Client: The target is the bacterial growth inhibitor PemK: MNRGELWTVSGGTDAQKPRPALIIQDDLFAASKSITLLPLTSQLTDAPLLRLTVEPGQLTGLERVSQIMVDKLTTVRRANVGQRMGRVDAKTMVAVEQSLAVFLGLGR

My starting nanobody, numbered sequentially along the chain, is: QVQLVESGGGLVQPRGSLRLSCAASGFTSSIILMSWYRQAPGKEREMVSTIFISVGFTNYSDSVKGRFTISRDNAKNTVYLHMNSLKPEDTAVYYCNAYSAYNNPWGQGTQVTVSS

Backbone model:
């Protein structure tokens, strides 16, 4: 699993269905037992810095318009990462990186 | 600091077109993204469109997708909202906003009125 890919991630509760998530850790850490990611939602919100729209299609493997939740940076066990869905394009990754840097106070 | 000035609003007929401009000044190299919002009377301000300045990644609200296009001219530090197929429900004050390293300014707003 590589940076920029979309994977299904299961919650810790029995009732939670898997959600799409964007892998954001560098590929140098691909063998880690802990995976740092940004979850996606189909519950759209007007927050242009913290909610980045991604279209459904063959590249992403998404069935619905979704948003990357930049403010929900999460680390899960590798065992909770399920199946690869696809990836986002390079333009989207730059927007994610810039938004995350602003959110974390790294600045640019 | 970054400052923003909007222009291009006016009165237009249904199915008409307008181009709004948002000119940025000051430390414009610190701008990460610029957005258009709008506020109709009695309603909350809502996002219309946004653009990430470095790569041109764009977002649109569902209500304007396919009709409005956001674009940039980095040489002029200006972002445009090209509004086509205008409807009476597009009537609002349109505001430009920027996210920068130093401040998140708003313009003063420009009125768009779509008459029947």
């Amino acid at each position: 699993m590589n940076r920029g890919e979309l994977w299904t991630v299961s919650g810790g509760t029995d009732a939670q269905k898997p959600r799409p998530a964007l892998i954001i850790q560098d590929d140098l850490f691909a063998a880690s037992k802990s995976i740092t990611l940004l979850p996606l939602t189909s519950q759209l919100t007007d927050a242009p810095l913290l909610r980045l729209t991604v279209e459904p299609g063959q590249l992403t493997g998404l069935e619905r318009v979704s948003q990357i939740m930049v403010d929900k940076l999460t680390t899960v066990r590798r065992a909770n990462v399920g199946q690869r869905m696809g990836r986002v394009d390079a333009k989207t990754m730059v927007a994610v990186e810039q938004s995350l840097a602003v959110f974390l106070g790294l600045g640019r | 600091q970054v400052q923003l000035v909007e222009s291009g609003g006016g009165l237009v007929q249904p199915r008409g077109s307008l181009r709004l401009s948002c000119a940025a000044s000051g430390f414009t190299s610190s701008i990460i993204l610029m957005s258009w919002y709008r506020q109709a009377p009695g309603k909350e301000r809502e996002m219309v469109s946004t653009i990430f300045i470095s790569v041109g990644f764009t977002n649109y609200s569902d209500s304007v997708k396919g009709r409005f296009t956001i674009s940039r001219d980095n040489a002029k530090n200006t972002v445009y909202l090209h509004m086509n197929s205008l409807k009476p429900e597009d009537t609002a004050v349109y505001y430009c906003n920027a996210y920068s390293a130093y401040n998140n300014p708003w313009g003063q707003g420009t009125q768009v009125t779509v008459s029947s």

Consultant: All structures and outcomes here are model predictions, untested by experiment.

Client: Verdict on Leu33→His?

Consultant: Predicted to be detrimental. Leu33, in CDR1, rests against the target's Leu49, and the variant has no reliable pose. A polar ring probably suits that hydrophobic loop residue less well.

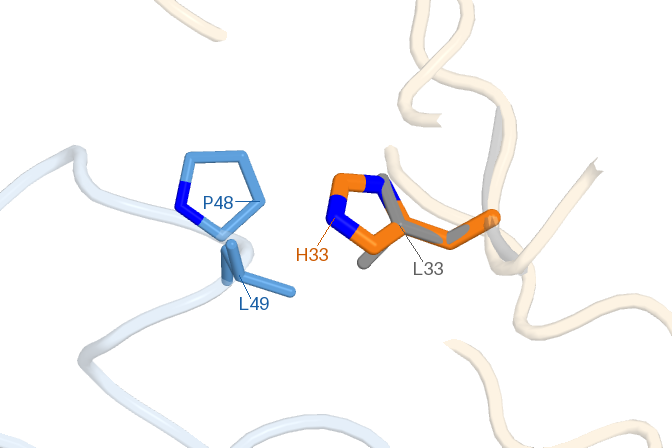
Leu33→His overlaid on the earlier pose near Pro48 and Leu49, with the old side chain gray, the new orange and target residues blue. Only one of the repeated predictions is pictured each time, with dashes for its possible hydrogen bonds; the text counts only contacts that most of the models share.

Client: Suppose Val55→Tyr/Asn59→Glu were present. Would the nanobody become a poorer binder?

Consultant: Yes, a poorer one in the prediction. In CDR2, Val55 touches the target's helical Lys91 and Val94, while Asn59 hydrogen-bonds to strand residue Thr53, including its backbone. The docking becomes uncertain. Tyrosine's bulk or glutamate's lack of a side-chain hydrogen-bond donor could be responsible.

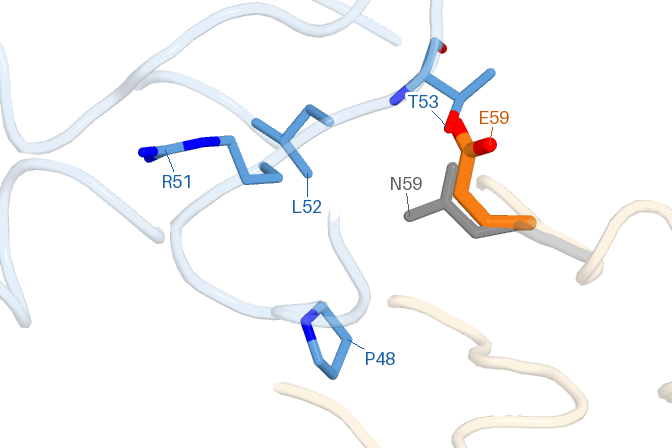
Asn59→Glu overlaid on the earlier pose near target Leu52 and Thr53.

Client: Can Ala101→Arg be regarded as beneficial for engaging PemK?

Consultant: Yes, it is predicted to be beneficial, and it joins the working design. In CDR3, Ala101 only grazes the target's terminal Arg108; the longer arginine also brushes Gly107. Such faint contacts hardly explain the gain.

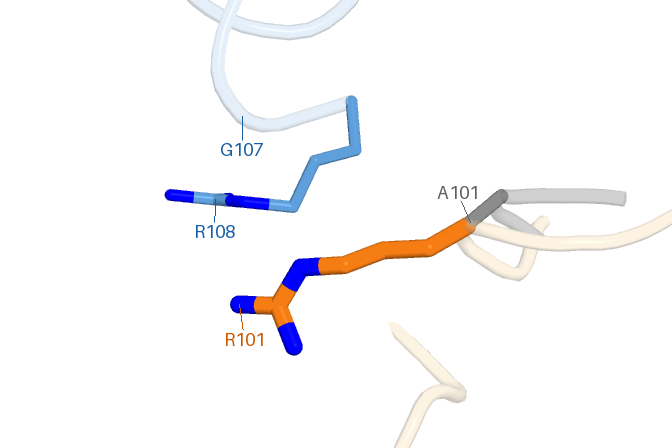
Ala101→Arg beside target Gly107 and Arg108.

Client: I'm planning to introduce Val55→Met/Arg101→Ser. What happens to binding?

Consultant: Predicted binding decreases sharply, and no dependable pose emerges. Methionine is longer and more flexible than the valine lying against the target helix, and serine gives up arginine's reach toward the target's tail. Either could contribute.

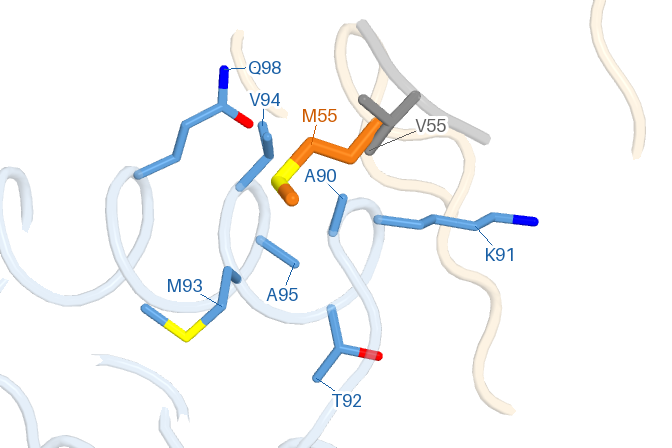
Val55→Met overlaid on the earlier pose near target Lys91, Val94 and Ala95.

Client: Verdict on Gly56→Leu?

Consultant: Detrimental, by prediction. Gly56, in CDR2, skims the target's Lys91, and with leucine the placement is unclear. The loop may need glycine's small size or backbone freedom.

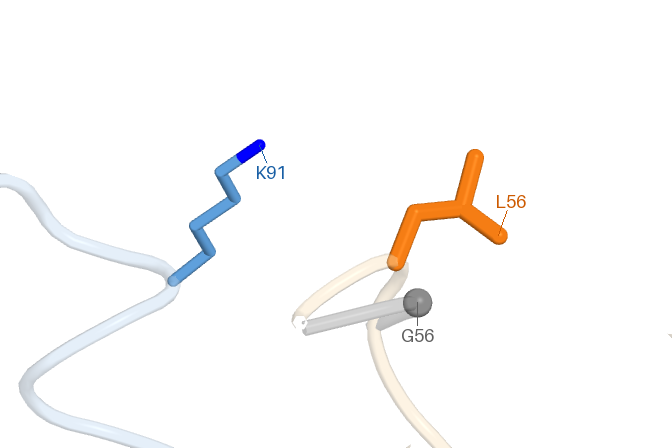
Gly56→Leu beside target Lys91.

Client: Suppose Ser54→Pro/Tyr99→Ile were present. Would it bind more poorly?

Consultant: Yes, much more poorly, the model suggests, with no trustworthy pose. Ser54 in CDR2 hydrogen-bonds to the target's Gln98, and Tyr99 in CDR3 leans on Val102 of the same helix. Proline lacks the hydroxyl and isoleucine the broad ring, so both contacts are plausibly at risk.

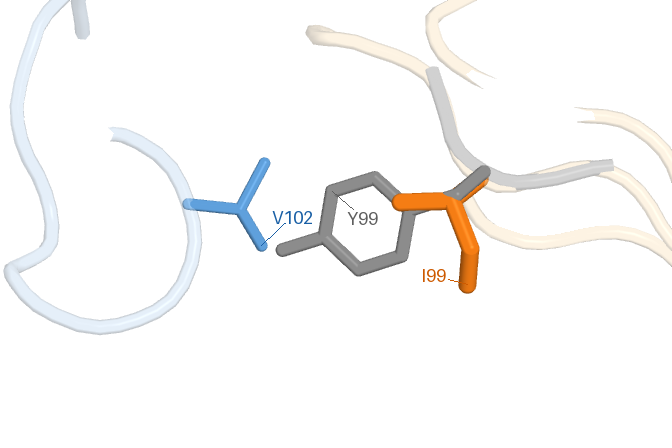
Tyr99→Ile overlaid on the earlier pose near target Val102.

Client: Can Ser35→Glu/Phe52→Trp/Tyr99→Asn be considered beneficial?

Consultant: No, it is predicted to be strongly detrimental, and the binding mode is unresolved. Ser35 in CDR1 grazes the target's Pro48, while Phe52 in CDR2 sits against its Leu52, Ala95 and Gln98. Charge beside proline, an oversized ring, or a polar residue facing target Val102 might each be to blame.

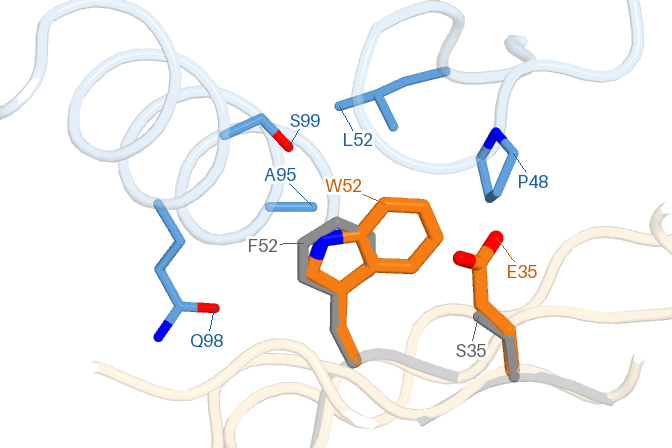
Phe52→Trp/Ser35→Glu overlaid on the earlier pose near target Pro48, Leu52 and Ala95.

Client: I'm planning on Asn59→Thr. What happens to binding?

Consultant: Predicted binding decreases, and the pose is uncertain. Asparagine's amide can both donate and accept hydrogen bonds at the target's Thr53. Threonine is polar too, but may be too short to reproduce them.

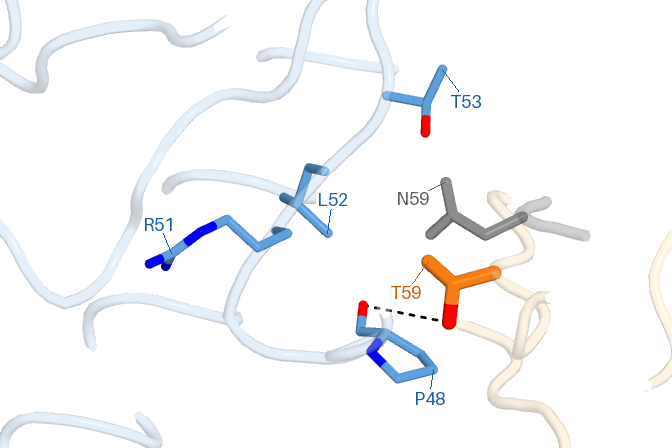
Asn59→Thr near target Leu52 and Thr53.

Client: Verdict on Phe57→Ile/Arg101→Ala?

Consultant: Detrimental in the model, with no settled pose. Phe57, in CDR2, bridges the target's strand at Leu52 and helix at Lys91, Thr92 and Ala95. Isoleucine's branching near the backbone may fit awkwardly, but the variant also undoes the helpful arginine substitution.

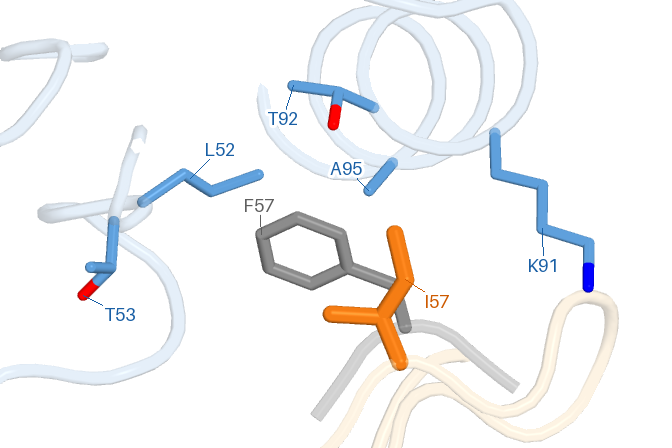
Phe57→Ile among target Leu52, Lys91, Thr92 and Ala95.

Client: Suppose Val55→Pro were present. Would it be a poorer binder?

Consultant: Yes, a far poorer one is predicted, without a credible pose. Proline restricts the backbone and removes its amide hydrogen, which may distort the loop that holds valine against the target's Lys91 and Val94.

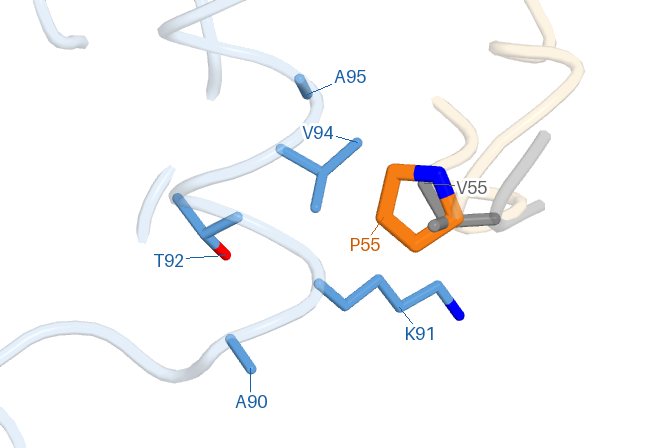
Val55→Pro overlaid on the earlier pose near target Lys91 and Val94.

Client: Can Phe57→Pro/Arg101→Met be regarded as beneficial?

Consultant: No, it is expected to be very detrimental, and the docking is ambiguous. Proline could bend CDR2 where phenylalanine spans the target's strand and helix, while methionine lacks arginine's polar tip. Their effects cannot be separated.

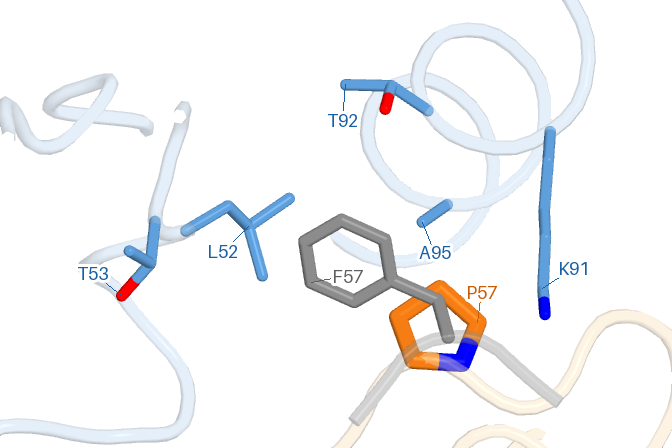
Phe57→Pro near target Leu52, Lys91, Thr92 and Ala95.

Client: I'm planning to introduce Met34→Val/Phe52→Tyr/Asn104→Arg. What happens to binding?

Consultant: Predicted binding increases, and all three enter the working design. Tyr52 keeps the ring's contacts with target Leu52 and Ala95, drops that with Gln98, and adds hydrogen bonds to Ser99 and the Pro48 backbone. Positions 34 in CDR1 and 104 in CDR3 make no consistent contact before or after. The new hydroxyl is a plausible explanation, though it is not isolated.

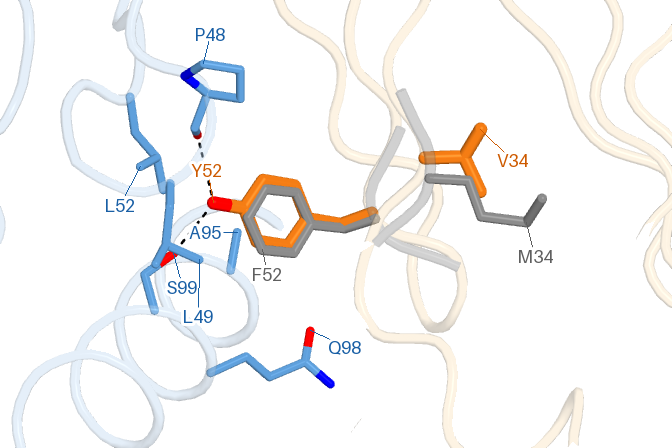
Phe52→Tyr/Met34→Val, with target Pro48, Leu52, Ala95 and Ser99.

Client: Verdict on Tyr52→Ser/Gly56→Arg/Tyr99→Ile?

Consultant: Severely detrimental, as computed, with no reliable placement. Serine is probably too short to replace Tyr52's packing and hydrogen bonds. Arg56 also brings positive charge near the target's Lys91, and Ile99 removes the ring lying on its Val102.

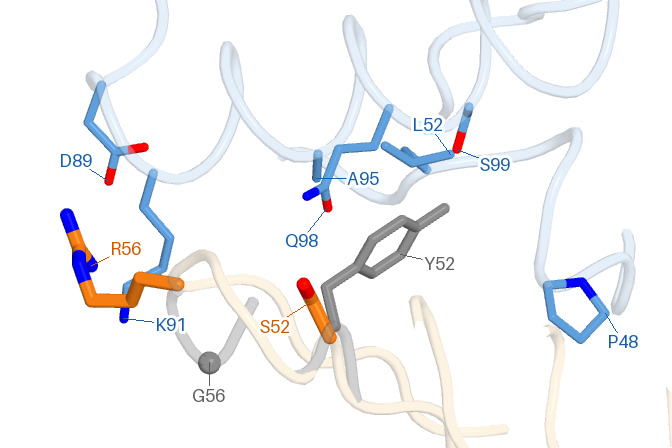
Tyr52→Ser/Gly56→Arg overlaid on the earlier pose near target Leu52, Lys91 and Ser99.

Client: Suppose Ile32→Leu/Tyr52→Phe/Arg101→Ala were present. Would binding be poorer?

Consultant: Yes, it is predicted to be poorer. In CDR1, Leu32 meets the target's Gln98 as isoleucine does. Phe52 still touches target Leu52 and Ala95 but loses both hydrogen bonds, and Ala101 gives up the light contact with Gly107. Those losses seem the likelier causes.

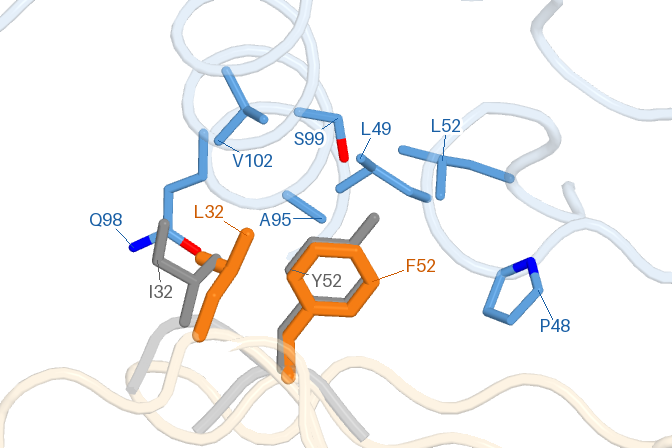
Tyr52→Phe/Ile32→Leu near target Pro48, Leu52, Gln98 and Ser99.

Client: Can Tyr52→Leu be regarded as beneficial?

Consultant: No, it is predicted to be highly detrimental, leaving the pose in doubt. Since this substitution comes alone, hydrophobicity appears insufficient here. Leucine offers neither a flat ring for the target's Leu52 and Ala95 nor a hydroxyl for Ser99.

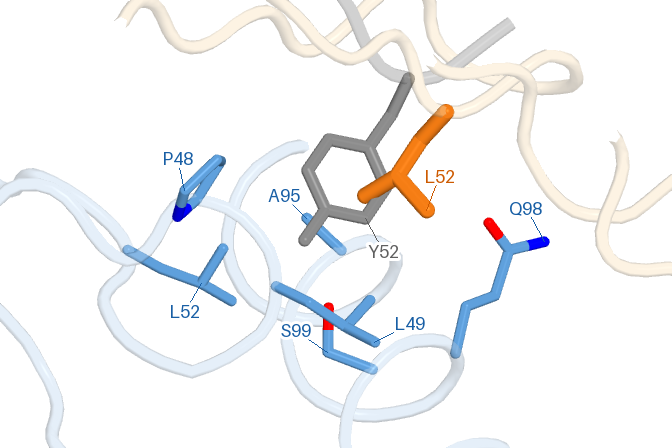
Tyr52→Leu near target Leu52, Ala95 and Ser99.

Client: I'm planning on Ile32→Val/Phe57→Leu. What happens to binding?

Consultant: Predicted binding increases greatly, and both join the working design. Val32 keeps the contact with target Gln98 and adds Val102, while Leu57 only skims the four residues phenylalanine pressed against.

Elsewhere, framework Tyr37 now meets the target's Pro48. In CDR3, Arg101 gains a backbone hydrogen bond with target Arg108, and Tyr102 lies against that residue. Tyr52 and Asn59 lose their bonds to the backbones of target Pro48 and Thr53. Two smaller side chains may let the nanobody settle differently, but neither can be credited alone.

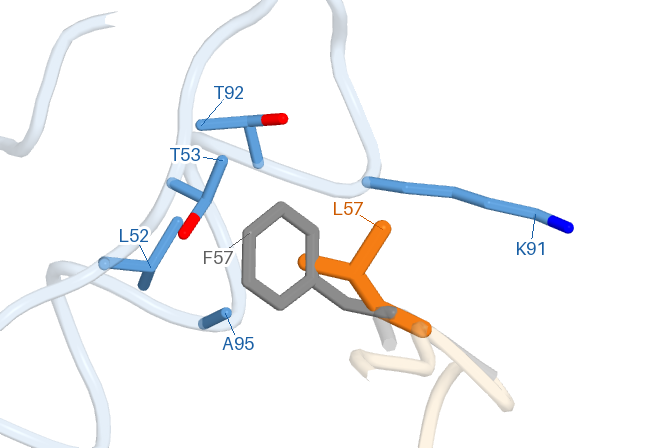
Phe57→Leu among target Leu52, Lys91, Thr92 and Ala95.

Client: Verdict on Leu33→His/Ser35→Arg/Tyr52→Arg?

Consultant: Strongly detrimental in the prediction, with no convincing pose. Leu33 now covers the target's Pro48 and Leu49, Ser35 grazes Pro48, and Tyr52 lies on Leu52 and Ala95. Three polar or charged replacements probably clash with this largely nonpolar patch.

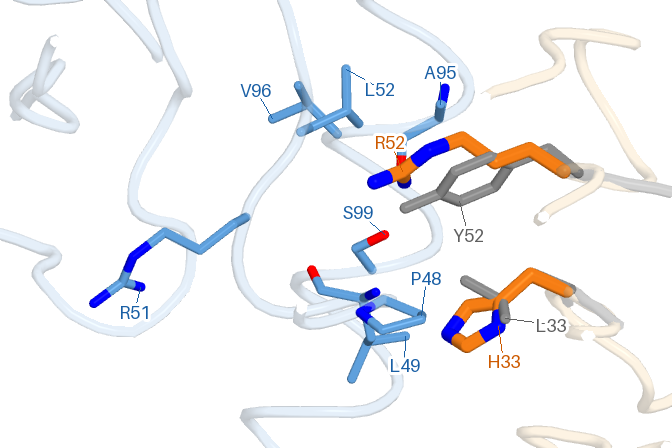
Tyr52→Arg/Leu33→His overlaid on the earlier pose near target Pro48, Leu49 and Leu52.

Client: Suppose Tyr52→Arg/Ser100→Gly/Arg101→Ala were present. Would it be a poorer binder?

Consultant: Yes, a much poorer one, as modelled. Arg52 keeps tyrosine's contacts and adds hydrogen bonds to the backbones of target Pro48, Leu49 and Ala95. Gly100 in CDR3 grazes target Val102 as serine does, and Leu57 closes on Lys91.

However, Ala101 loses the bonds to target Gly107 and Arg108, Val32 leaves Val102, and framework Tyr37 and Met47 leave Pro48. The extra hydrogen bonds apparently cannot offset those losses, or perhaps the cost of burying a charge.

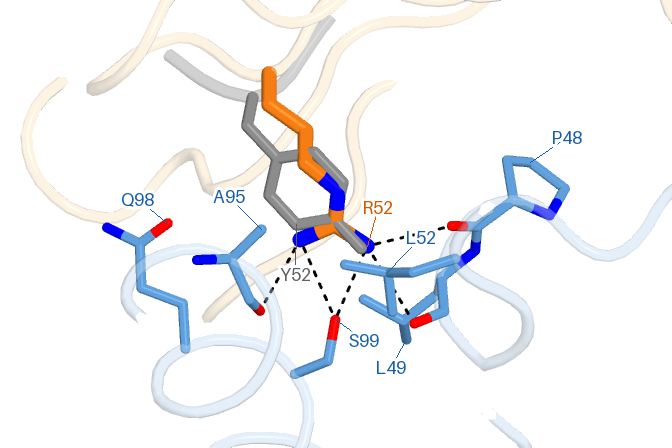
Tyr52→Arg among target Pro48, Leu49, Ala95 and Ser99.

Client: Can Thr50→Ile/Ser54→Thr/Ser100→Gly be regarded as beneficial?

Consultant: No, it is predicted to be markedly detrimental. In CDR2, Ile50 trades a faint touch on the target's Pro48 for packing against Leu49. Thr54 loses the hydrogen bond to Gln98, merely brushing it and Val94, and Gly100 drifts off Val102.

The whole nanobody shifts. Leu33 and Tyr52 gain target Gln98 and Met47 gains Leu49, but Leu33 and Tyr37 lose Pro48, and Val32 loses Val102. Added bulk in CDR2 may displace it, although a more flexible CDR3 could contribute.

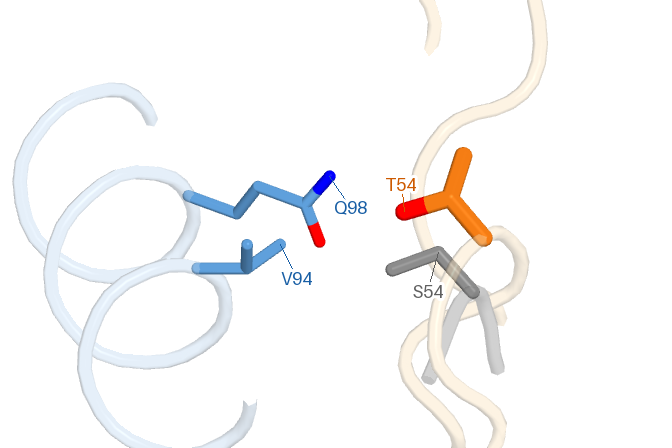
Ser54→Thr beside target Val94 and Gln98.

Client: Which design is best overall, and what does PemK want from a binder?

Consultant: The best carries Ile32→Val/Met34→Val/Phe52→Tyr/Phe57→Leu/Ala101→Arg/Asn104→Arg. It is predicted to bind far better than the start, with a confidently modelled interface: QVQLVESGGGLVQPRGSLRLSCAASGFTSSIVLVSWYRQAPGKEREMVSTIYISVGLTNYSDSVKGRFTISRDNAKNTVYLHMNSLKPEDTAVYYCNAYSRYNRPWGQGTQVTVSS

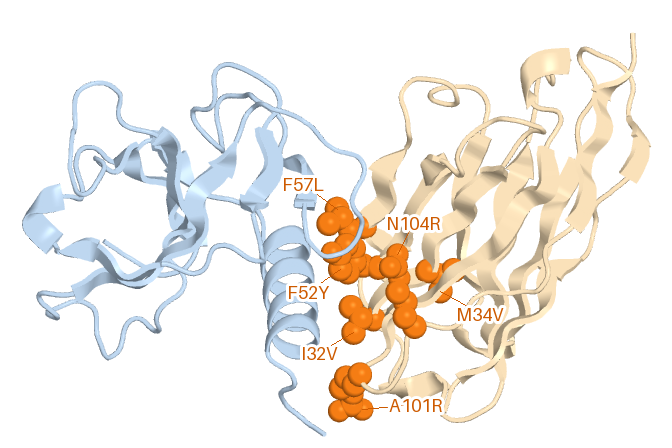
The final complex, with PemK pale blue, the nanobody pale orange and side chains differing from the start as orange spheres.

Consultant: The predictions favor nonpolar cover for the target's Pro48 and Leu49 loop, supplied by Leu33, Tyr37, Met47 and Tyr99. At binder position 52 they favor tyrosine, its ring against target Leu52 and Ala95 and its hydroxyl bonded to Ser99.

Along the target helix, they favor compact side chains: Val32 at Gln98 and Val102, Ser54 bonded to Gln98, and Val55 at Lys91 and Val94. Leu57 does well alongside Val32, and Gly56 and Asn59 are best retained. At the target's tail, they favor Arg101 for hydrogen bonding to Gly107 and Arg108, with Tyr102 packed beside it.

They disfavor proline in CDR2, bulk at binder positions 54 to 56, polar or charged replacements facing the Pro48 loop, and losing Tyr52 or Arg101, though several of these warnings rest on combined substitutions.